User: A binder has to compete with water for this site, a patch of strands and a loop where greasy side chains lie among polar and charged ones. The target is a conserved protein from Sulfolobaceae, possibly just one domain of it, and the binder is a helical minibinder of 64 residues.

Target sequence: MSSTEEKVLEKLDYRILEINNISRSADVSCIIITNRPPASEIIEDIKKTVNVLSVFSFLSTIKAKGKVKDFIELANKDYVKFIMLDEVLVKLEELM

Starting binder: MREAILKALYLATRDSLTNEEAYEAAKRNYNIYKALGEREIAEALQILIDLMERLMEEAERERQ

How are its variants compared?

Model: Each is ranked against the parent sequence, meaning the best design up to that point. All structures and changes in binding here are computed predictions, with no laboratory measurement behind them.

User: What does N19Y, in the binder's second helix, do?

Model: Computed binding goes down sharply. Binder N19 rests against target F56 and F58 while hydrogen bonding to the S57 side chain and the backbone of S57 and F58 in the target's loop. With tyrosine, the binder cannot be placed reliably. A large ring probably cannot fit where the compact amide makes those bonds.

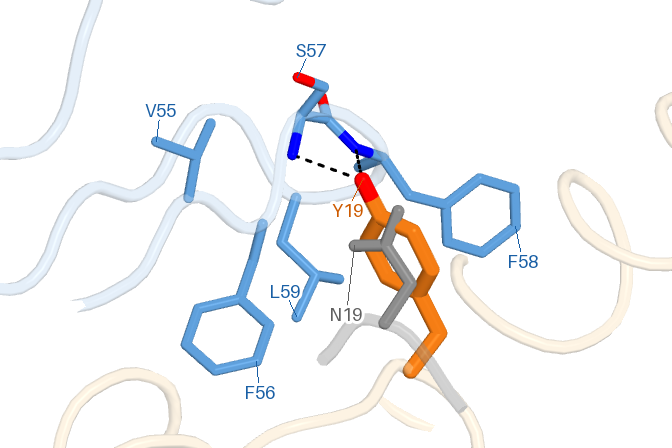
N19Y is shown with the old side chain in gray, the new one in orange, and target residues, including F56, S57 and F58, in blue. Only one of the repeated predictions is pictured each time, with dashes for its possible hydrogen bonds; only those that persist from model to model count as bonds in the text.

User: And L17D, in the loop between the first two helices?

Model: This variant ranks better and becomes the parent sequence. Leucine only grazes target S54 and F56, whereas aspartate hydrogen bonds to that serine. The gain plausibly comes from trading a poorly buried greasy group for a polar one with a partner.

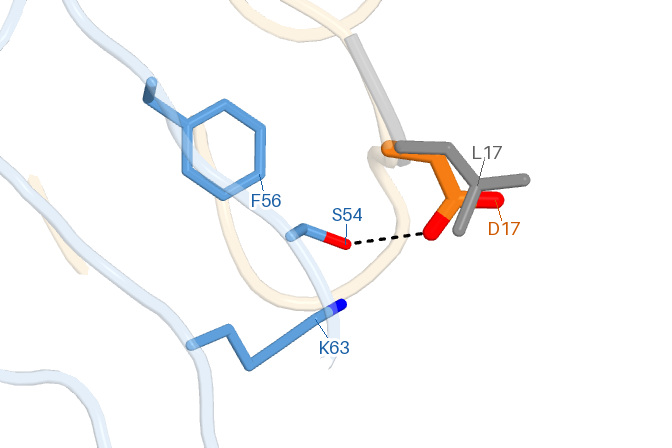
L17D is shown beside target S54, F56 and K63.

User: What about S16E, next door?

Model: The modelled interaction gets weaker. Like serine, glutamate lies against target F56 and keeps a backbone hydrogen bond to target K63, but elsewhere binder Y10 loses touch with target M84. The larger side chain may shift how the binder sits.

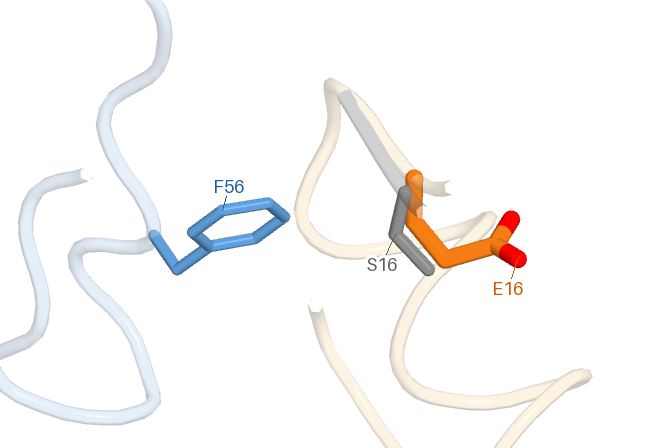
S16E appears with target F56.

User: How does A22I, in the second helix, fare?

Model: It ranks far worse. The alanine's methyl group sits against target F56, and with isoleucine no dependable binding arrangement emerges. There seems to be too little room beside that ring for a branched side chain.

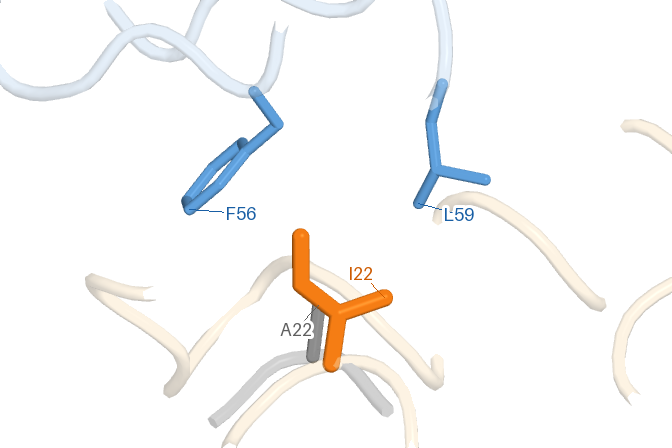
A22I is drawn with target F56 and L59.

User: Suppose T13W in the first helix is combined with S16V.

Model: The calculation strongly disfavors the pair. Binder T13 and S16 each touch target F56 and make a backbone hydrogen bond to target K63, while the variant's position on the target is uncertain. Added bulk may crowd this close approach, though neither edit can be blamed alone.

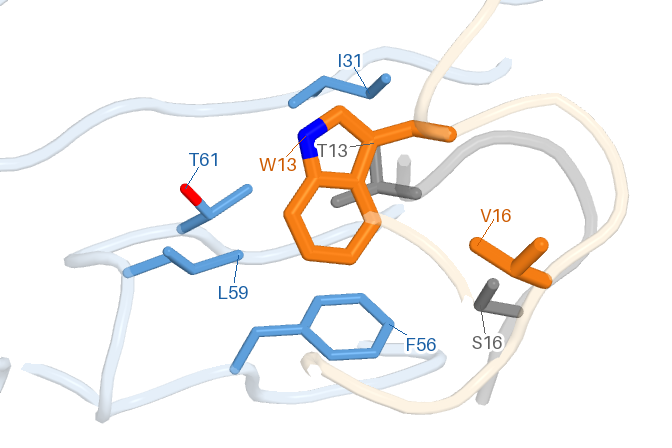
T13W and S16V are shown among target I31, F56, L59 and T61.

User: What happens with D17H in the loop?

Model: It is predicted to bind worse. The aspartate's hydrogen bond to target S54 disappears, and histidine merely brushes target S54 and F56, as leucine does. Polarity alone appears insufficient, since the group must also have the geometry to meet the serine.

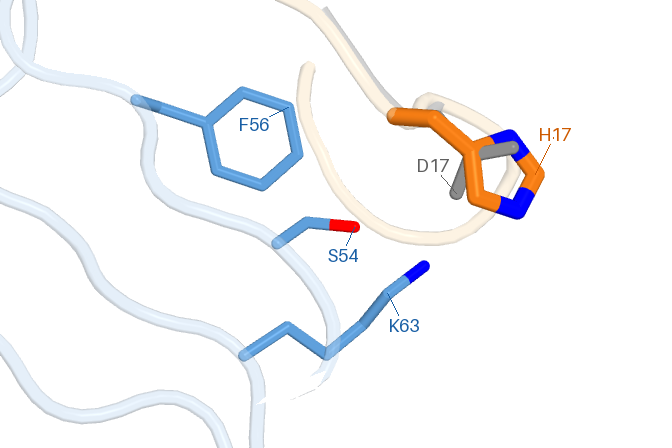
D17H is pictured near target S54, F56 and K63.

User: And S16V together with M56Y, in the third helix?

Model: Computed binding goes down. Valine still meets target F56, and tyrosine takes over the methionine's contact with target F58. However, the backbone hydrogen bonds from binder positions 14 and 16 to target K63 are lost, as is the contact of binder Y10 with target M84. That suggests a displaced binder loop, but the edits' effects are not separated.

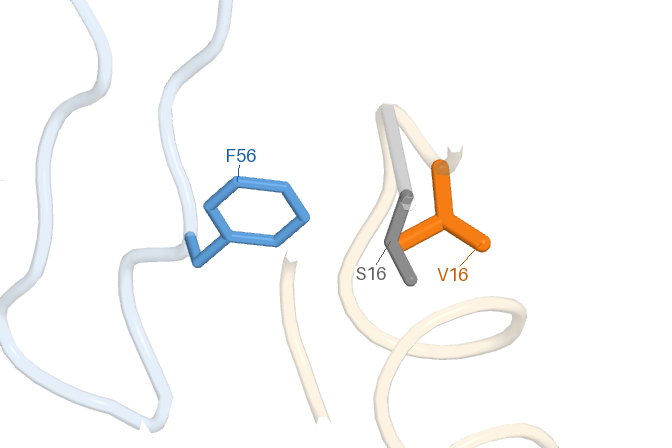
The S16V edit is shown against target F56.

User: What comes of L6Y with R14S, both in the first helix?

Model: The modelled interaction gets stronger, and both edits enter the parent sequence. Leucine touches target F82, while the broader tyrosine also reaches target I33 and K81. Serine keeps position 14's backbone hydrogen bond to target K63 and adds a hydrogen bond to target D86. The wider packing, the new polar contact or both could be responsible.

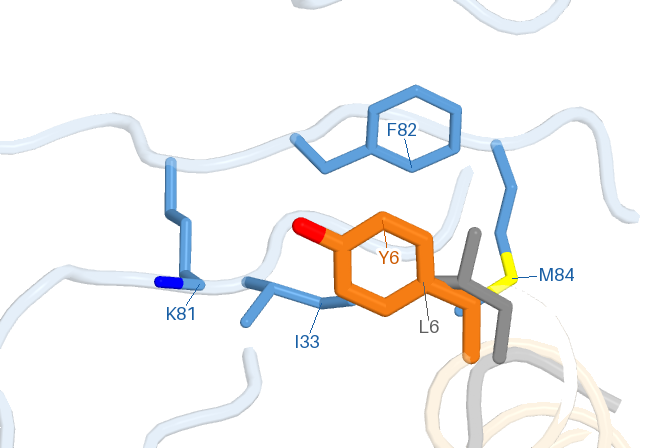
L6Y is displayed with target I33, K81, F82 and M84.

User: How about R2Q, near the start of the first helix, plus N19L?

Model: This variant is predicted to bind far worse, and it has no trustworthy placement on the target. In the parent sequence, binder R2 makes no lasting contact, whereas N19 bonds to target S57 and F58. Leucine is close to asparagine in size but its side chain cannot hydrogen bond, so N19L is the likelier cause, although the pair does not prove it.

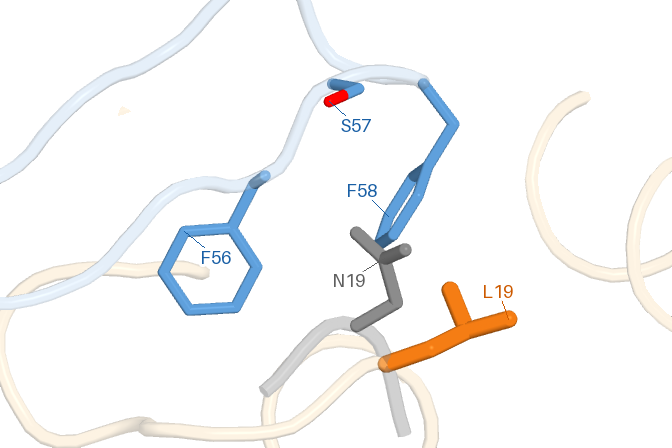
N19L is seen alongside target F56, S57 and F58.

User: Does L55R, in the third helix, change anything?

Model: The ranking stays about level, so the parent sequence keeps its leucine. Arginine preserves the contact with target F58 and adds a hydrogen bond to that residue's backbone. The bond may only repay the cost of restraining a flexible side chain and displacing water.

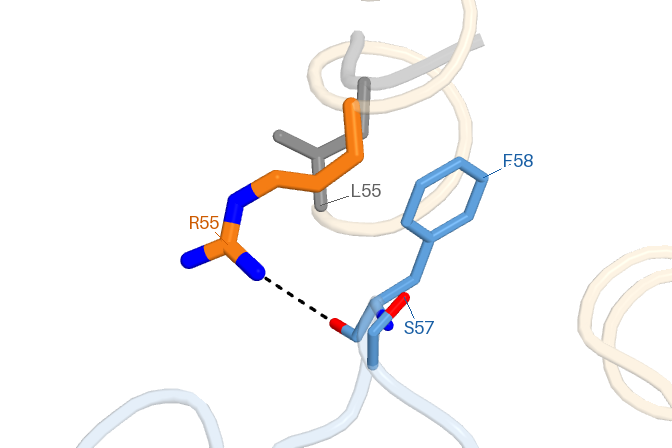
L55R is shown next to target S57 and F58.

User: What does Y6I do in the first helix?

Model: Computed binding is essentially unchanged, and tyrosine stays. Isoleucine holds on to target F82, giving up target I33 and K81 for M84. This patch seems to accept different hydrophobic shapes without requiring an aromatic ring.

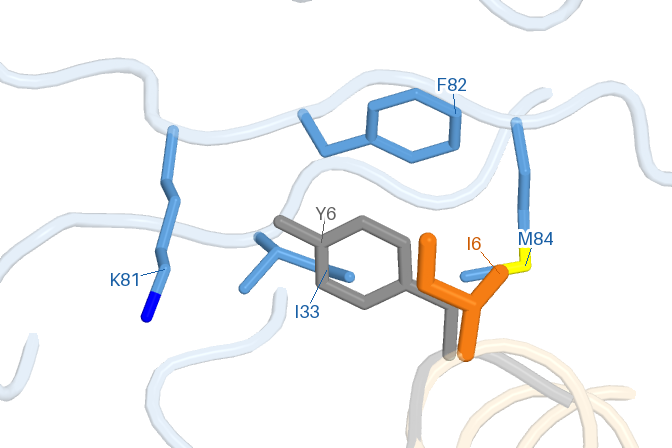
Y6I appears among target I33, K81, F82 and M84.

User: And R2V on its own?

Model: It ranks about the same and is not carried forward. Neither arginine nor valine engages the target consistently, which fits a position outside the interface.

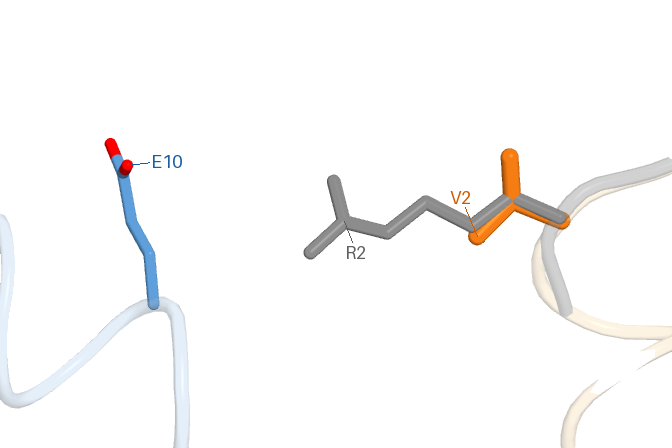
R2V is drawn with target E10.

User: What is the result of L55K?

Model: The calculation favors it, and lysine joins the parent sequence. Like leucine, it lies against target F58, and its hydrocarbon stem can cover a ring while the charged tip stays in water. Arginine could do much the same, however, so the contacts do not explain lysine's advantage.

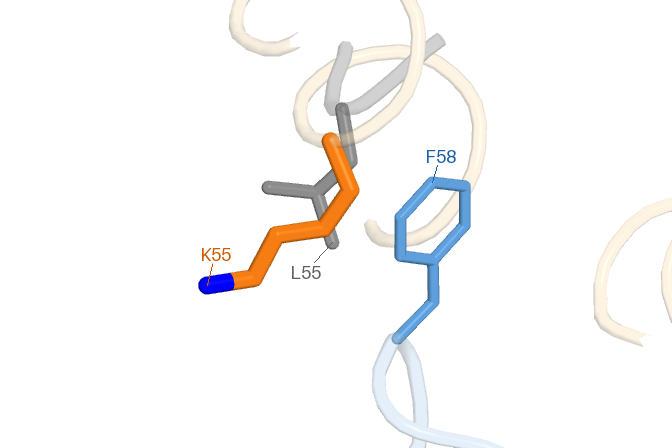
L55K is pictured beside target F58.

User: How does T18I, in the binder's loop, compare?

Model: It ranks far worse. Threonine makes only glancing contact with target F56, yet the isoleucine variant cannot be positioned with any certainty. So slight a contact does not account for this. A threonine just before a helix often caps it, so one possibility is that it shapes the binder around N19.

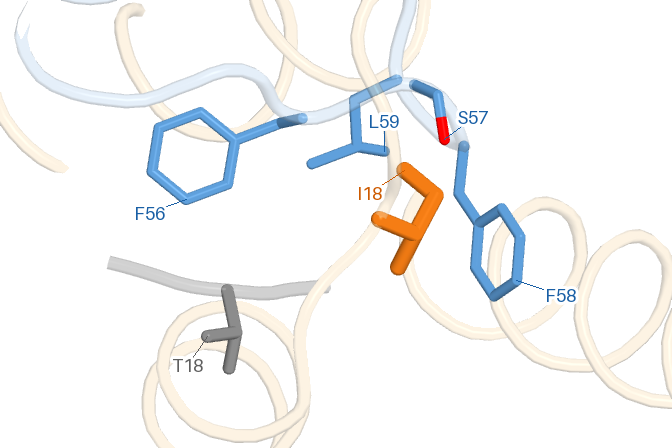
The T18I variant is overlaid on the parent sequence's pose, with target F56, S57, F58 and L59.

User: What about D15E in the same loop?

Model: The modelled interaction holds steady, and aspartate is retained. Either acid only skims target K63, so the extra length brings no firm salt bridge.

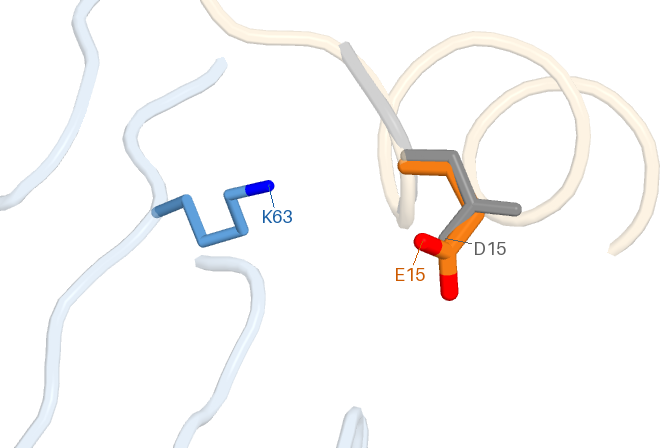
D15E is shown near target K63.

User: Suppose L9E in the first helix comes with K55S.

Model: Computed binding falls steeply. Binder L9 nestles against target I33 and L59, while glutamate keeps the former, loses the latter and hydrogen bonds to target T61. Serine at binder position 55 still touches target F58. Putting a charge among greasy residues probably costs more than the new bond returns, though removing the lysine may contribute too.

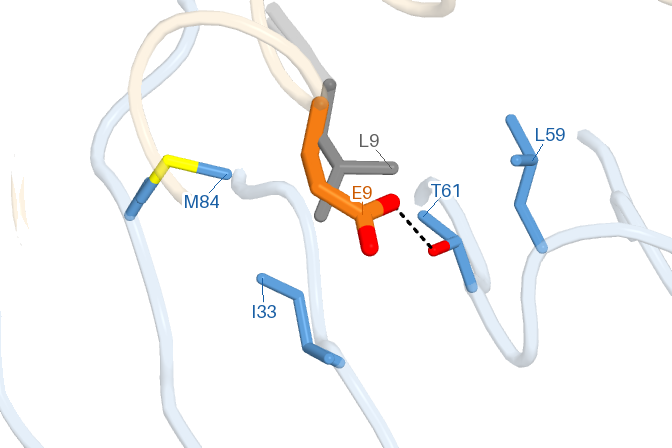
L9E is displayed with target I33, L59, T61 and M84.

User: And Y6W with N19M?

Model: The modelled interaction gets much weaker. Tryptophan covers target I33 and F82, just as tyrosine does in the current parent sequence. Methionine lies against target F56, F58 and L59 but makes none of the asparagine's hydrogen bonds. Binder D17 also loses target S54, and binder M52 loses target F58. The contacts point toward position 19, without isolating it.

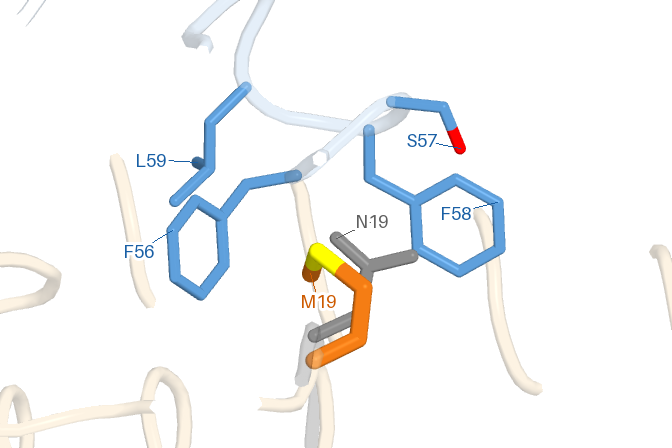
N19M appears beside target F56, S57, F58 and L59.

User: What happens when Y10V, in the first helix, is paired with N19S?

Model: The pair is heavily disfavored by the calculation. Binder Y10 spans target I31 and M84, but valine reaches only the methionine. Serine hardly meets target F56 and makes no hydrogen bonds to the target's loop, perhaps because it is too short. Binder D17 and M52 again lose target S54 and F58, respectively. Both edits may share the blame.

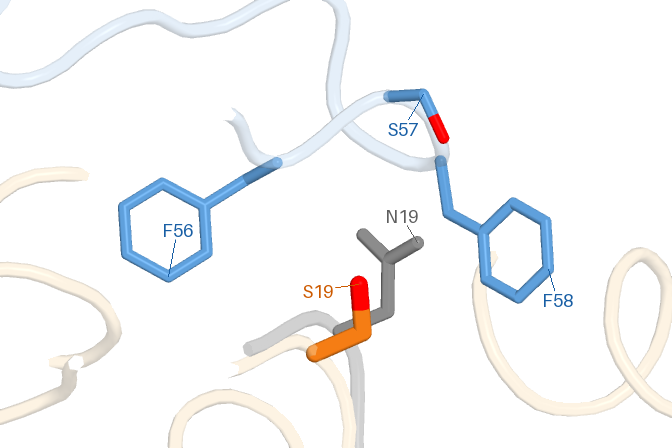
N19S is drawn with target F56, S57 and F58.

User: How does N19I fare alone?

Model: It is predicted to bind far worse. Of the asparagine's contacts, isoleucine keeps only the packing against target F58. Binder S16, L48 and M56 also come away from target F56, L59 and F58, respectively. Binder T13 gains contact with target T61, and binder D17 forms a salt bridge with target K63, but these evidently do not compensate. The amide's hydrogen bonds seem to hold the wider interface in register.

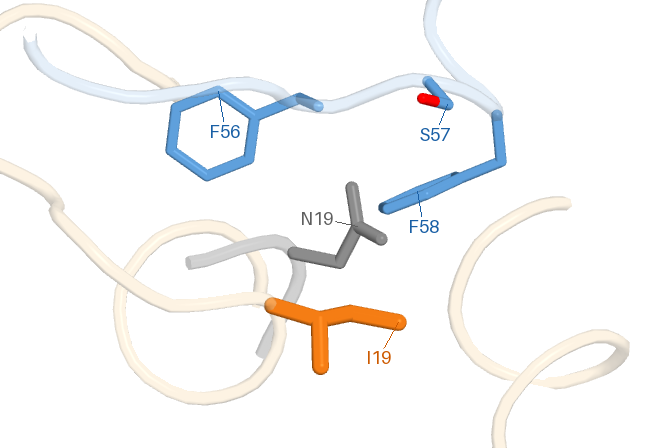
N19I is shown facing target F56, S57 and F58.

User: Which design ranks best overall?

Model: It is the one carrying L6Y, R14S, L17D and L55K. It ranks far better than the start, and its interface is predicted with confidence.

Final binder: MREAIYKALYLATSDSDTNEEAYEAAKRNYNIYKALGEREIAEALQILIDLMERKMEEAERERQ

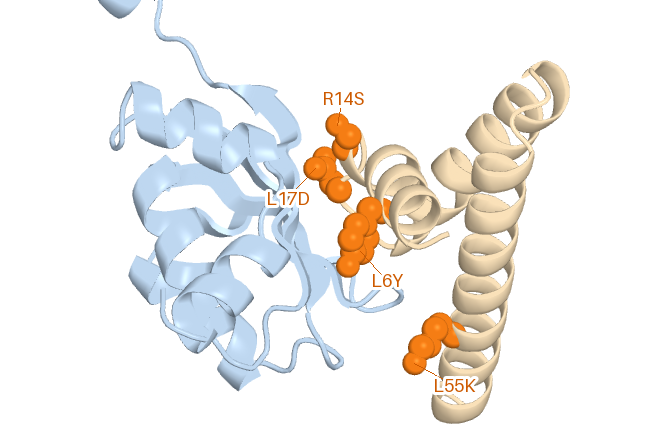
The whole final complex is shown with the target in pale blue, the binder in pale orange and the side chains that differ from the start as orange spheres.

User: So what does this target want from a binder?

Model: Most clearly, the predictions favor asparagine at binder position 19, where it lies against target F56 and F58 and hydrogen bonds to the target's loop. Every variant replacing it ranks far worse, whether alone or with another edit.

Around target F56 and K63, they favor the binder's compact T13, S16 and A22, which probably allow a close approach. They also prefer threonine at binder position 18, despite its slight contact, and aspartate at 17 to meet target S54. Binder S14 adds a hydrogen bond to target D86, although its predicted benefit is seen only together with L6Y.

Hydrophobic packing completes the modelled interface. Binder Y6, L9 and Y10 cover target I31, I33, L59, F82 and M84, with isoleucine about as good as tyrosine at position 6. Binder L48, M52, K55 and M56 cover target F58 and L59, and lysine is preferred at 55 for reasons the contacts leave open. Binder positions 2 and 15 tolerate the single edits tried.

The predictions argue against adding bulk beside target F56, against trading the amide at binder position 19 for greasy contact and, less certainly, against a charge at binder position 9. An extra hydrogen bond does not by itself ensure stronger computed binding, so each should be weighed against what the rest of the interface gives up.